Shaping a minibinder against a Bacteroides DUF4248 protein

The starting design is a helical minibinder of 81 residues that rests its first and third helices against the target, a DUF4248 domain-containing protein from Bacteroides.

Target sequence: MKKYTSSETAFPENSESEAYRFEIKAYLKSDLAQLYFPCLSAEAALRKLRRWVNFNPSLHHELYEGPEGKNDQIFSKRQVAVLVKYLERP

Starting binder: SAEEIRARARRLGGALAAFIDTALRAVAGDPEKRRRILDVERRAQAYVRSYLAGPVSEESLEAFRARIFGFFNEVLAVEDS

The two are predicted to dock like this:
């Protein structure tokens, strides 16, 4: 019950589709995963996103070719851009 | 632009194709699972071709992404069965 946000829906571009306004920036990995899989727990969502990544060699390579570690708790802005390139924005 | 949207759809379809290829290798010793994943692959390929052949928009790309994620989940369900 957390998507209840009374917005100014009278405005054409800003009202109806903008509930999912997504910004490319750094995120906690579990937070980003839940944007992709909003009905799952943080742990389950991240596990599923990791399977997507691990089963796509090009995505996996590009995601980790930079300085970011696999054990980091955040995806950097660069990594989020890579995910969006392959998977689209959530 | 429509060209950019098609390129994004192709890339997402490619990500699914790579995922399916990996899954087929993972279930190579199980003919029933392999058959089920090949069925998902056939349906996914037809869907991607149909989408790319028609008019595209940001709105339709959102629906396309949702359907591609559905195919991804079908493959996982076969693997986990």
């Amino acid at each position: 019950m957390k998507k209840y946000t009374s917005s100014e829906t009278a405005f054409p571009e800003n009202s109806e589709s903008e509930a999912y306004r997504f910004e490319i920036k750094a995120y906690l990995k579990s937070d980003l995963a839940q944007l992709y899989f909003p009905c799952l727990s943080a742990e389950a969502a991240l596990r599923k996103l990791r399977r997507w990544v691990n089963f796509n060699p090009s995505l996996h390579h590009e995601l980790y070719e930079g300085p970011e570690g696999k054990n980091d708790q955040i995806f950097s802005k660069r990594q989020v851009a890579v995910l969006v390139k392959y998977l689209e924005r959530p | 632009s429509a060209e950019e949207i098609r390129a994004r759809a192709r890339r997402l379809g490619g990500a699914l194709a790579a995922f399916i290829d990996t899954a087929l290798r993972a279930v190579a010793g199980d003919p029933e699972k392999r058959r089920r994943i090949l069925d998902v692959e056939r349906r996914a390929q037809a869907y991607v071709r149909s989408y790319l052949a028609g008019p595209v928009s940001e709105e339709s790309l959102e629906a396309f992404r949702a359907r591609i994620f559905g195919f991804f989940n079908e493959v996982l369900a076969v693997e986990d069965s």

On helix 1, binder Arg8 forms a salt bridge with target Glu88, while binder Phe19, Thr22 and Ala23 gather around target Phe55. On helix 3, binder Phe69 and Phe72 lean on target Trp52, and binder Glu79 and Asp80 pair with target Arg51.

Every verdict on binding, like every structure here, comes from computation rather than measurement. Each round makes one binder mutation in the parent sequence, the best design so far.

1. Q: What does Ala15Ser do on helix 1? A: It is predicted to boost binding greatly. Alanine only grazes target Asn56 and Tyr86, whereas serine hydrogen-bonds to the Tyr86 backbone, probably anchoring the helix with little added bulk. Binder Phe72 also gains contact with target Phe37. Ser15 joins the parent sequence.

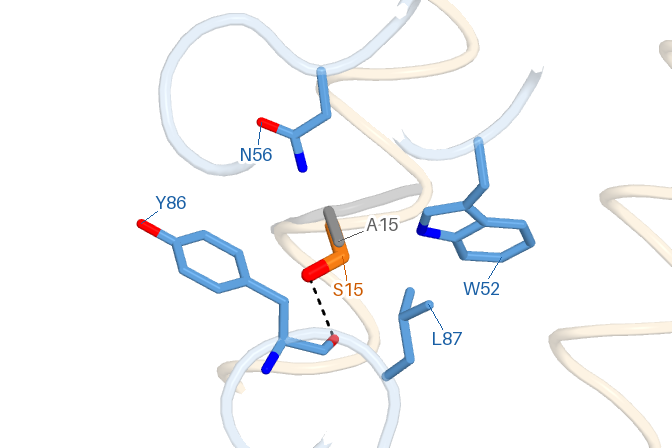
Ala15Ser, with the old side chain gray, the new one orange, and target Trp52, Asn56, Tyr86 and Leu87 blue. Only one of the repeated predictions is pictured each time, with dashes for its possible hydrogen bonds; some don't hold up in repeat predictions, and the text doesn't count them.

2. Q: How does Arg8Lys fare on helix 1? A: The mutation is predicted to be very harmful. Arginine lies against target Glu88 and forms a salt bridge with it, but the lysine variant cannot be placed reliably. Charge alone seems insufficient without arginine's reach and forked tip.

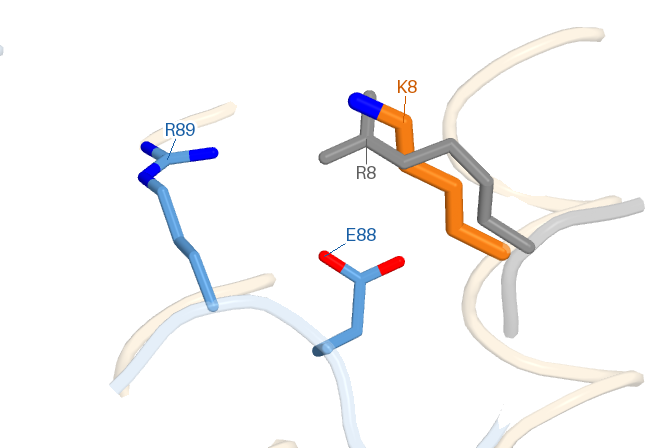
Arg8Lys beside target Glu88 and Arg89.

3. Q: What about an aromatic ring there, with Arg8Tyr? A: This is expected to reduce affinity sharply. Tyrosine has no positive charge to offer target Glu88, which may be why the binder's placement becomes uncertain. Arg8 stays.

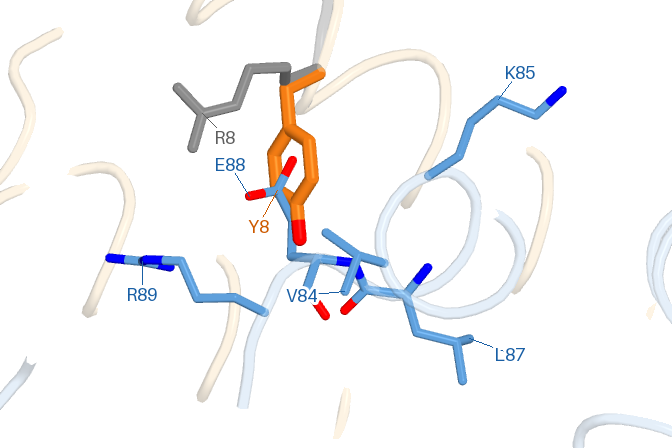
Arg8Tyr overlaid on the parent's pose, near target Lys85, Leu87, Glu88 and Arg89.

4. Q: What follows from Ala23Trp, farther along helix 1? A: It is predicted to weaken binding severely. Alanine's methyl group sits against target Phe55, and with tryptophan no dependable arrangement emerges. The large double ring probably lacks room.

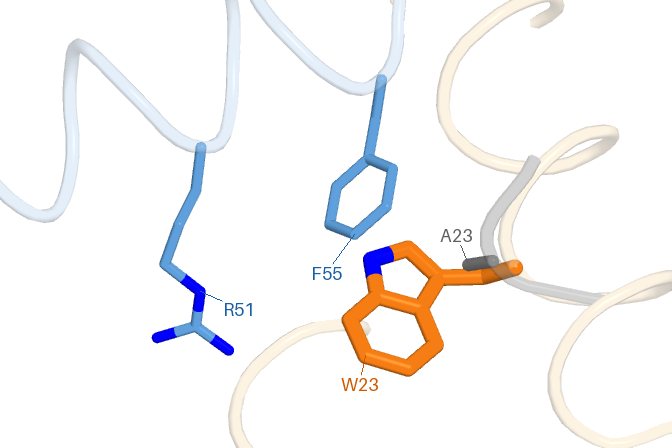
Ala23Trp with target Arg51 and Phe55.

5. Q: How does Ala23Ile compare with the parent sequence? A: It is predicted to be highly damaging. Isoleucine touches target Phe55 just as alanine does, so the contacts do not explain the loss, though crowding is possible. Ala23 is kept.

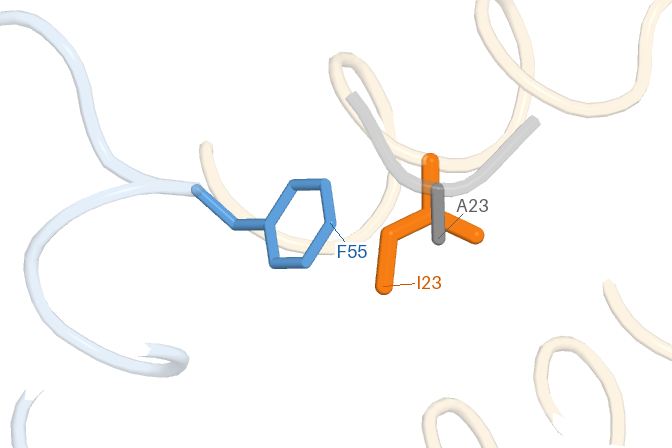
Ala23Ile next to target Phe55.

6. Q: What happens with Arg11Phe on helix 1? A: The change is predicted to diminish binding greatly. Arginine rests against target Lys85 despite their like charges. Phenylalanine removes that repulsion, yet leaves the binder without a convincing position. A flexible, polar side chain may suit this spot better than a rigid ring, and Arg11 remains.

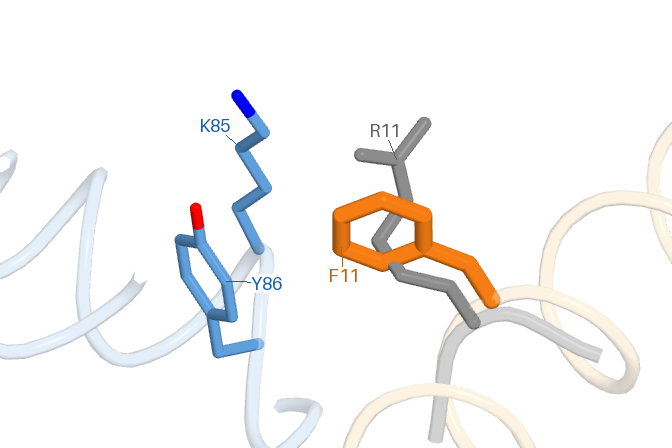
Arg11Phe alongside target Lys85 and Tyr86.

7. Q: What is the effect of Phe19Ile on the same helix? A: It is predicted to be tolerated, with little net change. Phenylalanine touches target Trp52 and Phe55, while isoleucine keeps only Phe55. Binder Phe69 loses target Phe37, and binder Phe72 trades target Phe37 and Lys48 for Leu87. Binder Leu76 gains contact with target Phe55 and a backbone hydrogen bond to target Arg51. These shifts may cancel out, and the parent sequence keeps Phe19.

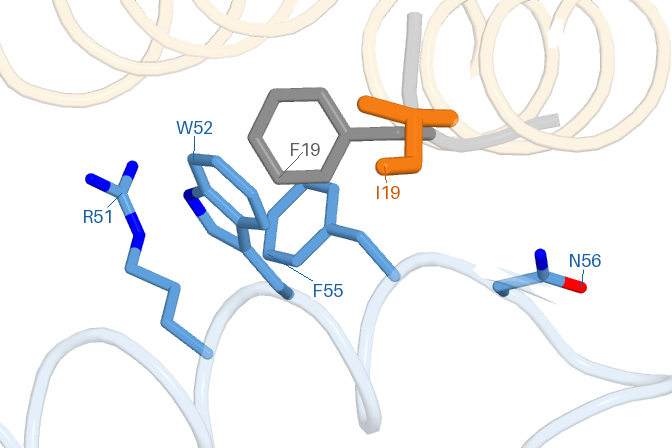
Phe19Ile among target Arg51, Trp52, Phe55 and Asn56.

8. Q: How does Leu61Glu play out on helix 3? A: It is predicted to be very harmful and is set aside. Leucine only brushes target Glu88, but glutamate would bring a second negative charge to that spot. Repulsion plausibly explains why the variant has no trustworthy fit.

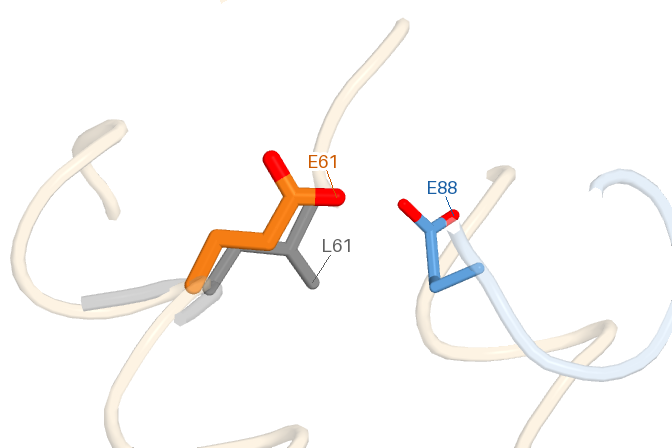
Leu61Glu overlaid on the parent's pose, by target Glu88.

9. Q: What does Phe72Ile do on helix 3? A: It is expected to reduce affinity substantially. The phenyl ring spans target Phe37, Lys48 and Trp52, whereas isoleucine reaches only Trp52. Binder Ala18 also loses touch with target Asn56. The smaller side chain probably underfills this largely aromatic patch.

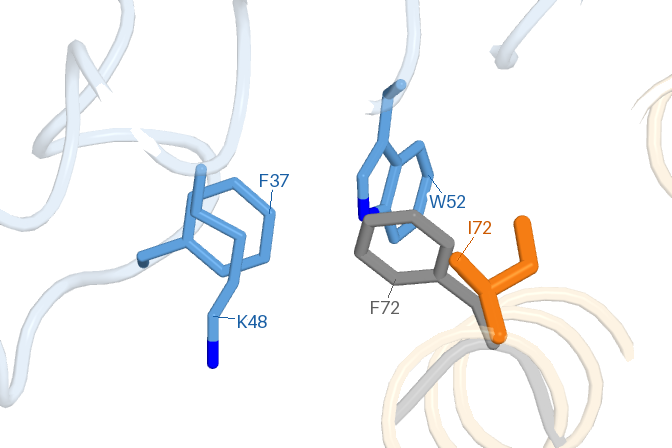
Phe72Ile facing target Phe37, Lys48 and Trp52.

10. Q: And Phe72Leu, which branches differently? A: This too is predicted to weaken binding greatly. Leucine keeps target Trp52 and gives up Phe37 and Lys48. The shared result suggests that the ring's size and flat face matter more than the branch point. Phe72 stays.

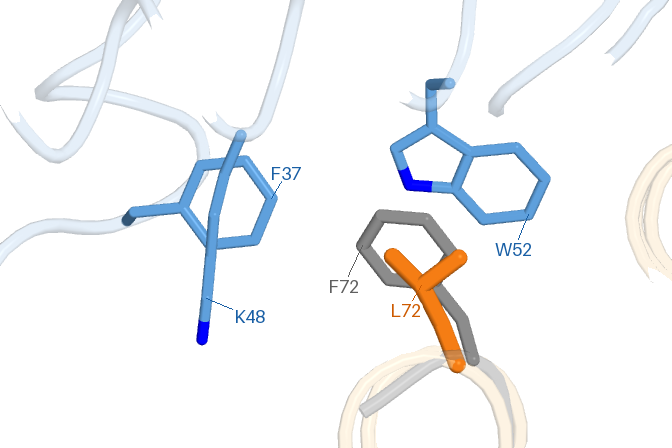
Phe72Leu with target Phe37, Lys48 and Trp52.

11. Q: Back on helix 1, what comes of Arg8Phe? A: The mutation is predicted to be severely damaging. Phenylalanine cannot replace the salt bridge to target Glu88, and the modelled complex is unreliable. Tyrosine's hydroxyl is therefore unlikely to be the cause of the loss in round 3.

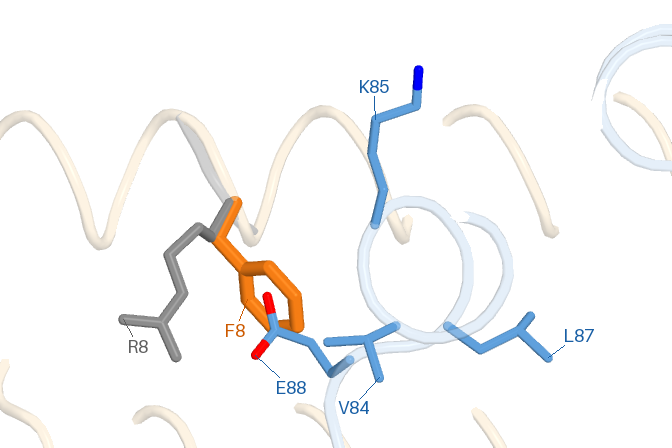
Arg8Phe superposed on the parent's pose, near target Val84, Lys85, Leu87 and Glu88.

12. Q: How does helix 3 take Phe69Val? A: It is predicted to diminish binding steeply. Phenylalanine nestles among target Tyr36, Phe37 and Trp52, while the valine variant finds no clear seat. Valine is probably too short for this aromatic cluster, and Phe69 is retained.

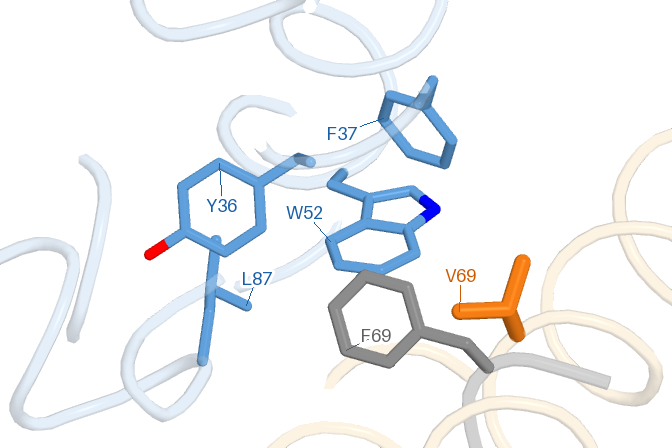
Phe69Val amid target Tyr36, Phe37, Trp52 and Leu87.

13. Q: What does Leu76Glu bring to helix 3? A: It is expected to enhance affinity. Leucine simply lies against target Lys48 and Arg51. Glutamate keeps those contacts, forms salt bridges with both, and touches and hydrogen-bonds to target Trp52. Binder Glu62 loses a salt bridge to target Arg89, and binder Phe72 lets go of target Phe37 and Lys48, but the new charge pairing appears to outweigh this. Glu76 joins Ser15 in the parent sequence.

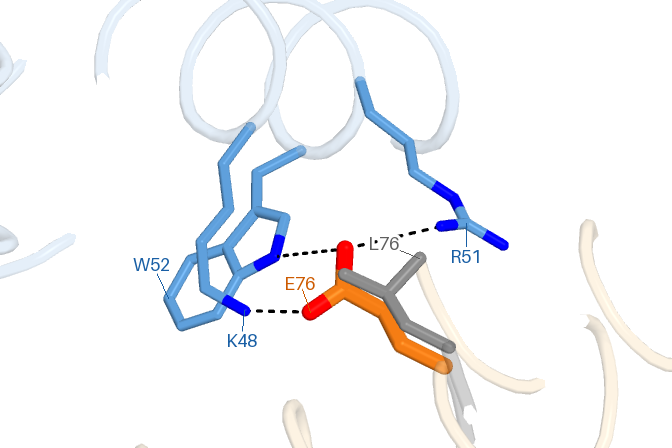
Leu76Glu beside target Lys48, Arg51 and Trp52.

14. Q: What about Glu79Gln, near the end of helix 3? A: It is predicted to be harmless but brings no gain, so Glu79 stays. The salt bridge to target Arg51 becomes a hydrogen bond, contact with target Phe55 persists, and binder Phe19 now meets Arg51. The charge may be dispensable because binder Glu76 and Asp80 also pair with that arginine.

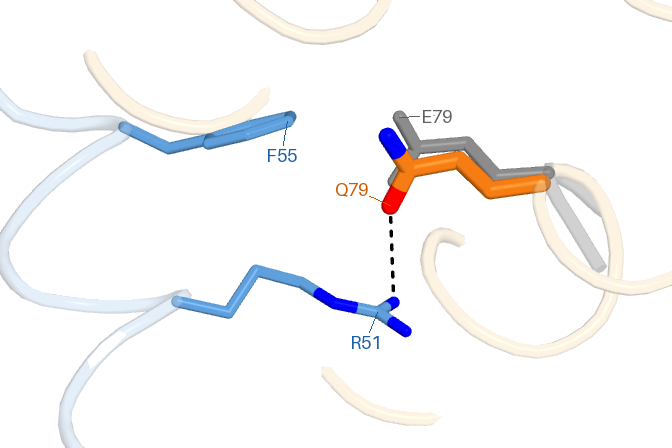
Glu79Gln with target Arg51 and Phe55.

15. Q: How does Leu61Phe fare? A: Predicted binding is about the same. The ring makes fuller contact with target Glu88 than leucine does, but binder Arg65 loses contact with target Pro90, perhaps an even trade. Leu61 remains.

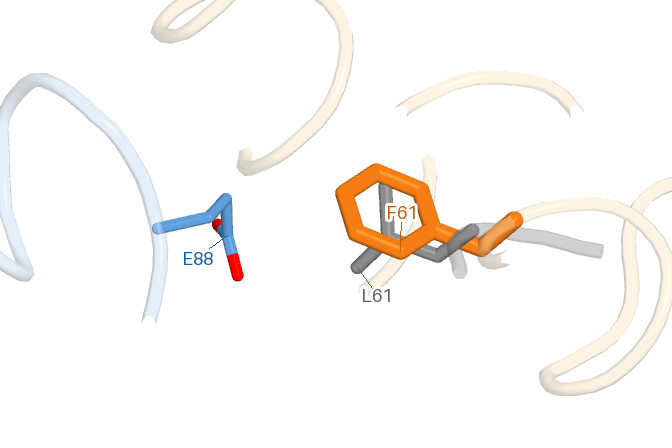
Leu61Phe next to target Glu88.

16. Q: What does Arg8Tyr do now that the parent sequence carries Glu76? A: Again it is predicted to weaken binding drastically. Without arginine's salt bridge to target Glu88, the binder's position is once more in doubt. The added bridges on helix 3 apparently cannot compensate, and Arg8 is kept.

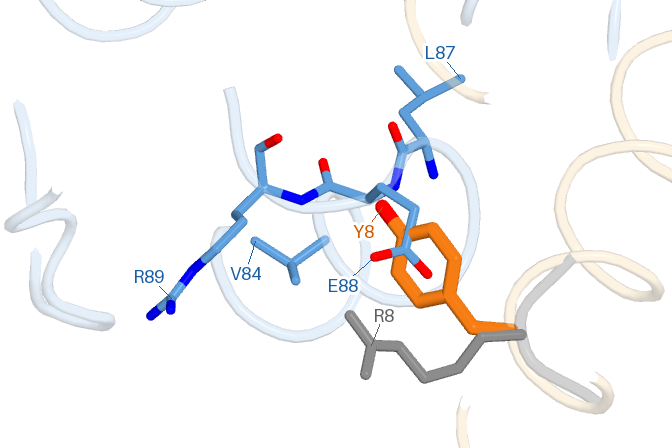
Arg8Tyr overlaid on the parent's pose, near target Val84, Leu87, Glu88 and Arg89.

17. Q: What results from Leu61Ile? A: It is predicted to be neutral and is not adopted. Isoleucine, like leucine, only skims target Glu88, so the exact shape of a nonpolar side chain seems to matter little here.

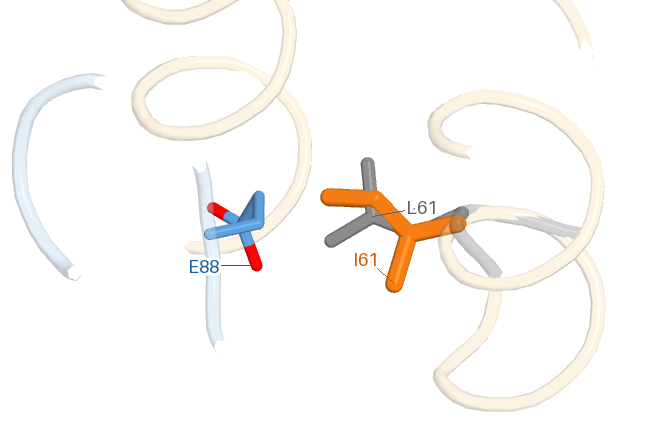
Leu61Ile by target Glu88.

18. Q: What does Ala23Val do on helix 1? A: It is predicted to be tolerated, without benefit, so Ala23 stays. Valine keeps alanine's contact with target Phe55, while binder Glu79 loses its own. Valine may fit where larger residues do not, although isoleucine and tryptophan are judged on an earlier parent sequence.

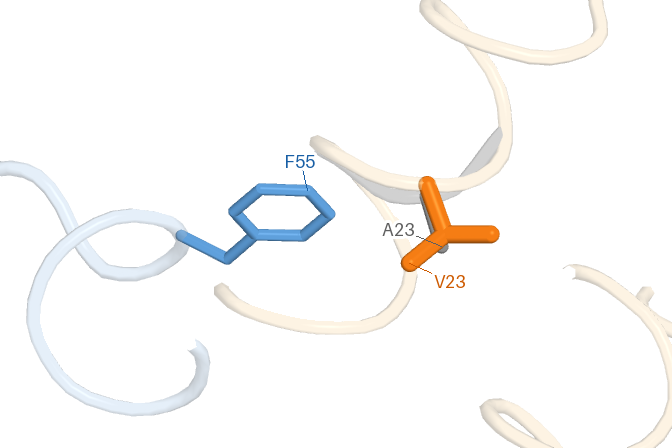
Ala23Val beside target Phe55.

The best design overall carries Ala15Ser and Leu76Glu. Its interface is modelled with confidence, and it is predicted to bind far better than the starting design.

Final binder: SAEEIRARARRLGGSLAAFIDTALRAVAGDPEKRRRILDVERRAQAYVRSYLAGPVSEESLEAFRARIFGFFNEVEAVEDS

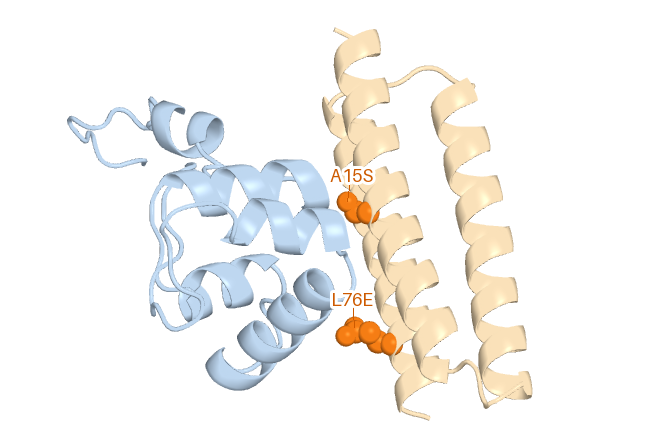
The final complex, with the target pale blue, the binder pale orange, and the side chains from Ala15Ser and Leu76Glu as orange spheres.

Against this target, the predictions favor an aromatic center flanked by matched charges. Binder positions 69 and 72 prefer phenylalanine against the patch around target Trp52. Position 8 calls for arginine opposite target Glu88, and position 76 for glutamate between target Lys48 and Arg51. Serine at 15 supplies a hydrogen bond to the backbone of target Tyr86, while position 23 suits a small residue, alanine or valine, against target Phe55.

The predictions leave some freedom in the binder, allowing isoleucine at 19, glutamine at 79, and isoleucine or phenylalanine at 61, each tried separately. They argue against lysine or aromatic rings at 8, phenylalanine in place of Arg11, isoleucine or tryptophan at 23, smaller aliphatic residues at 69 and 72, and a negative charge at 61 beside target Glu88.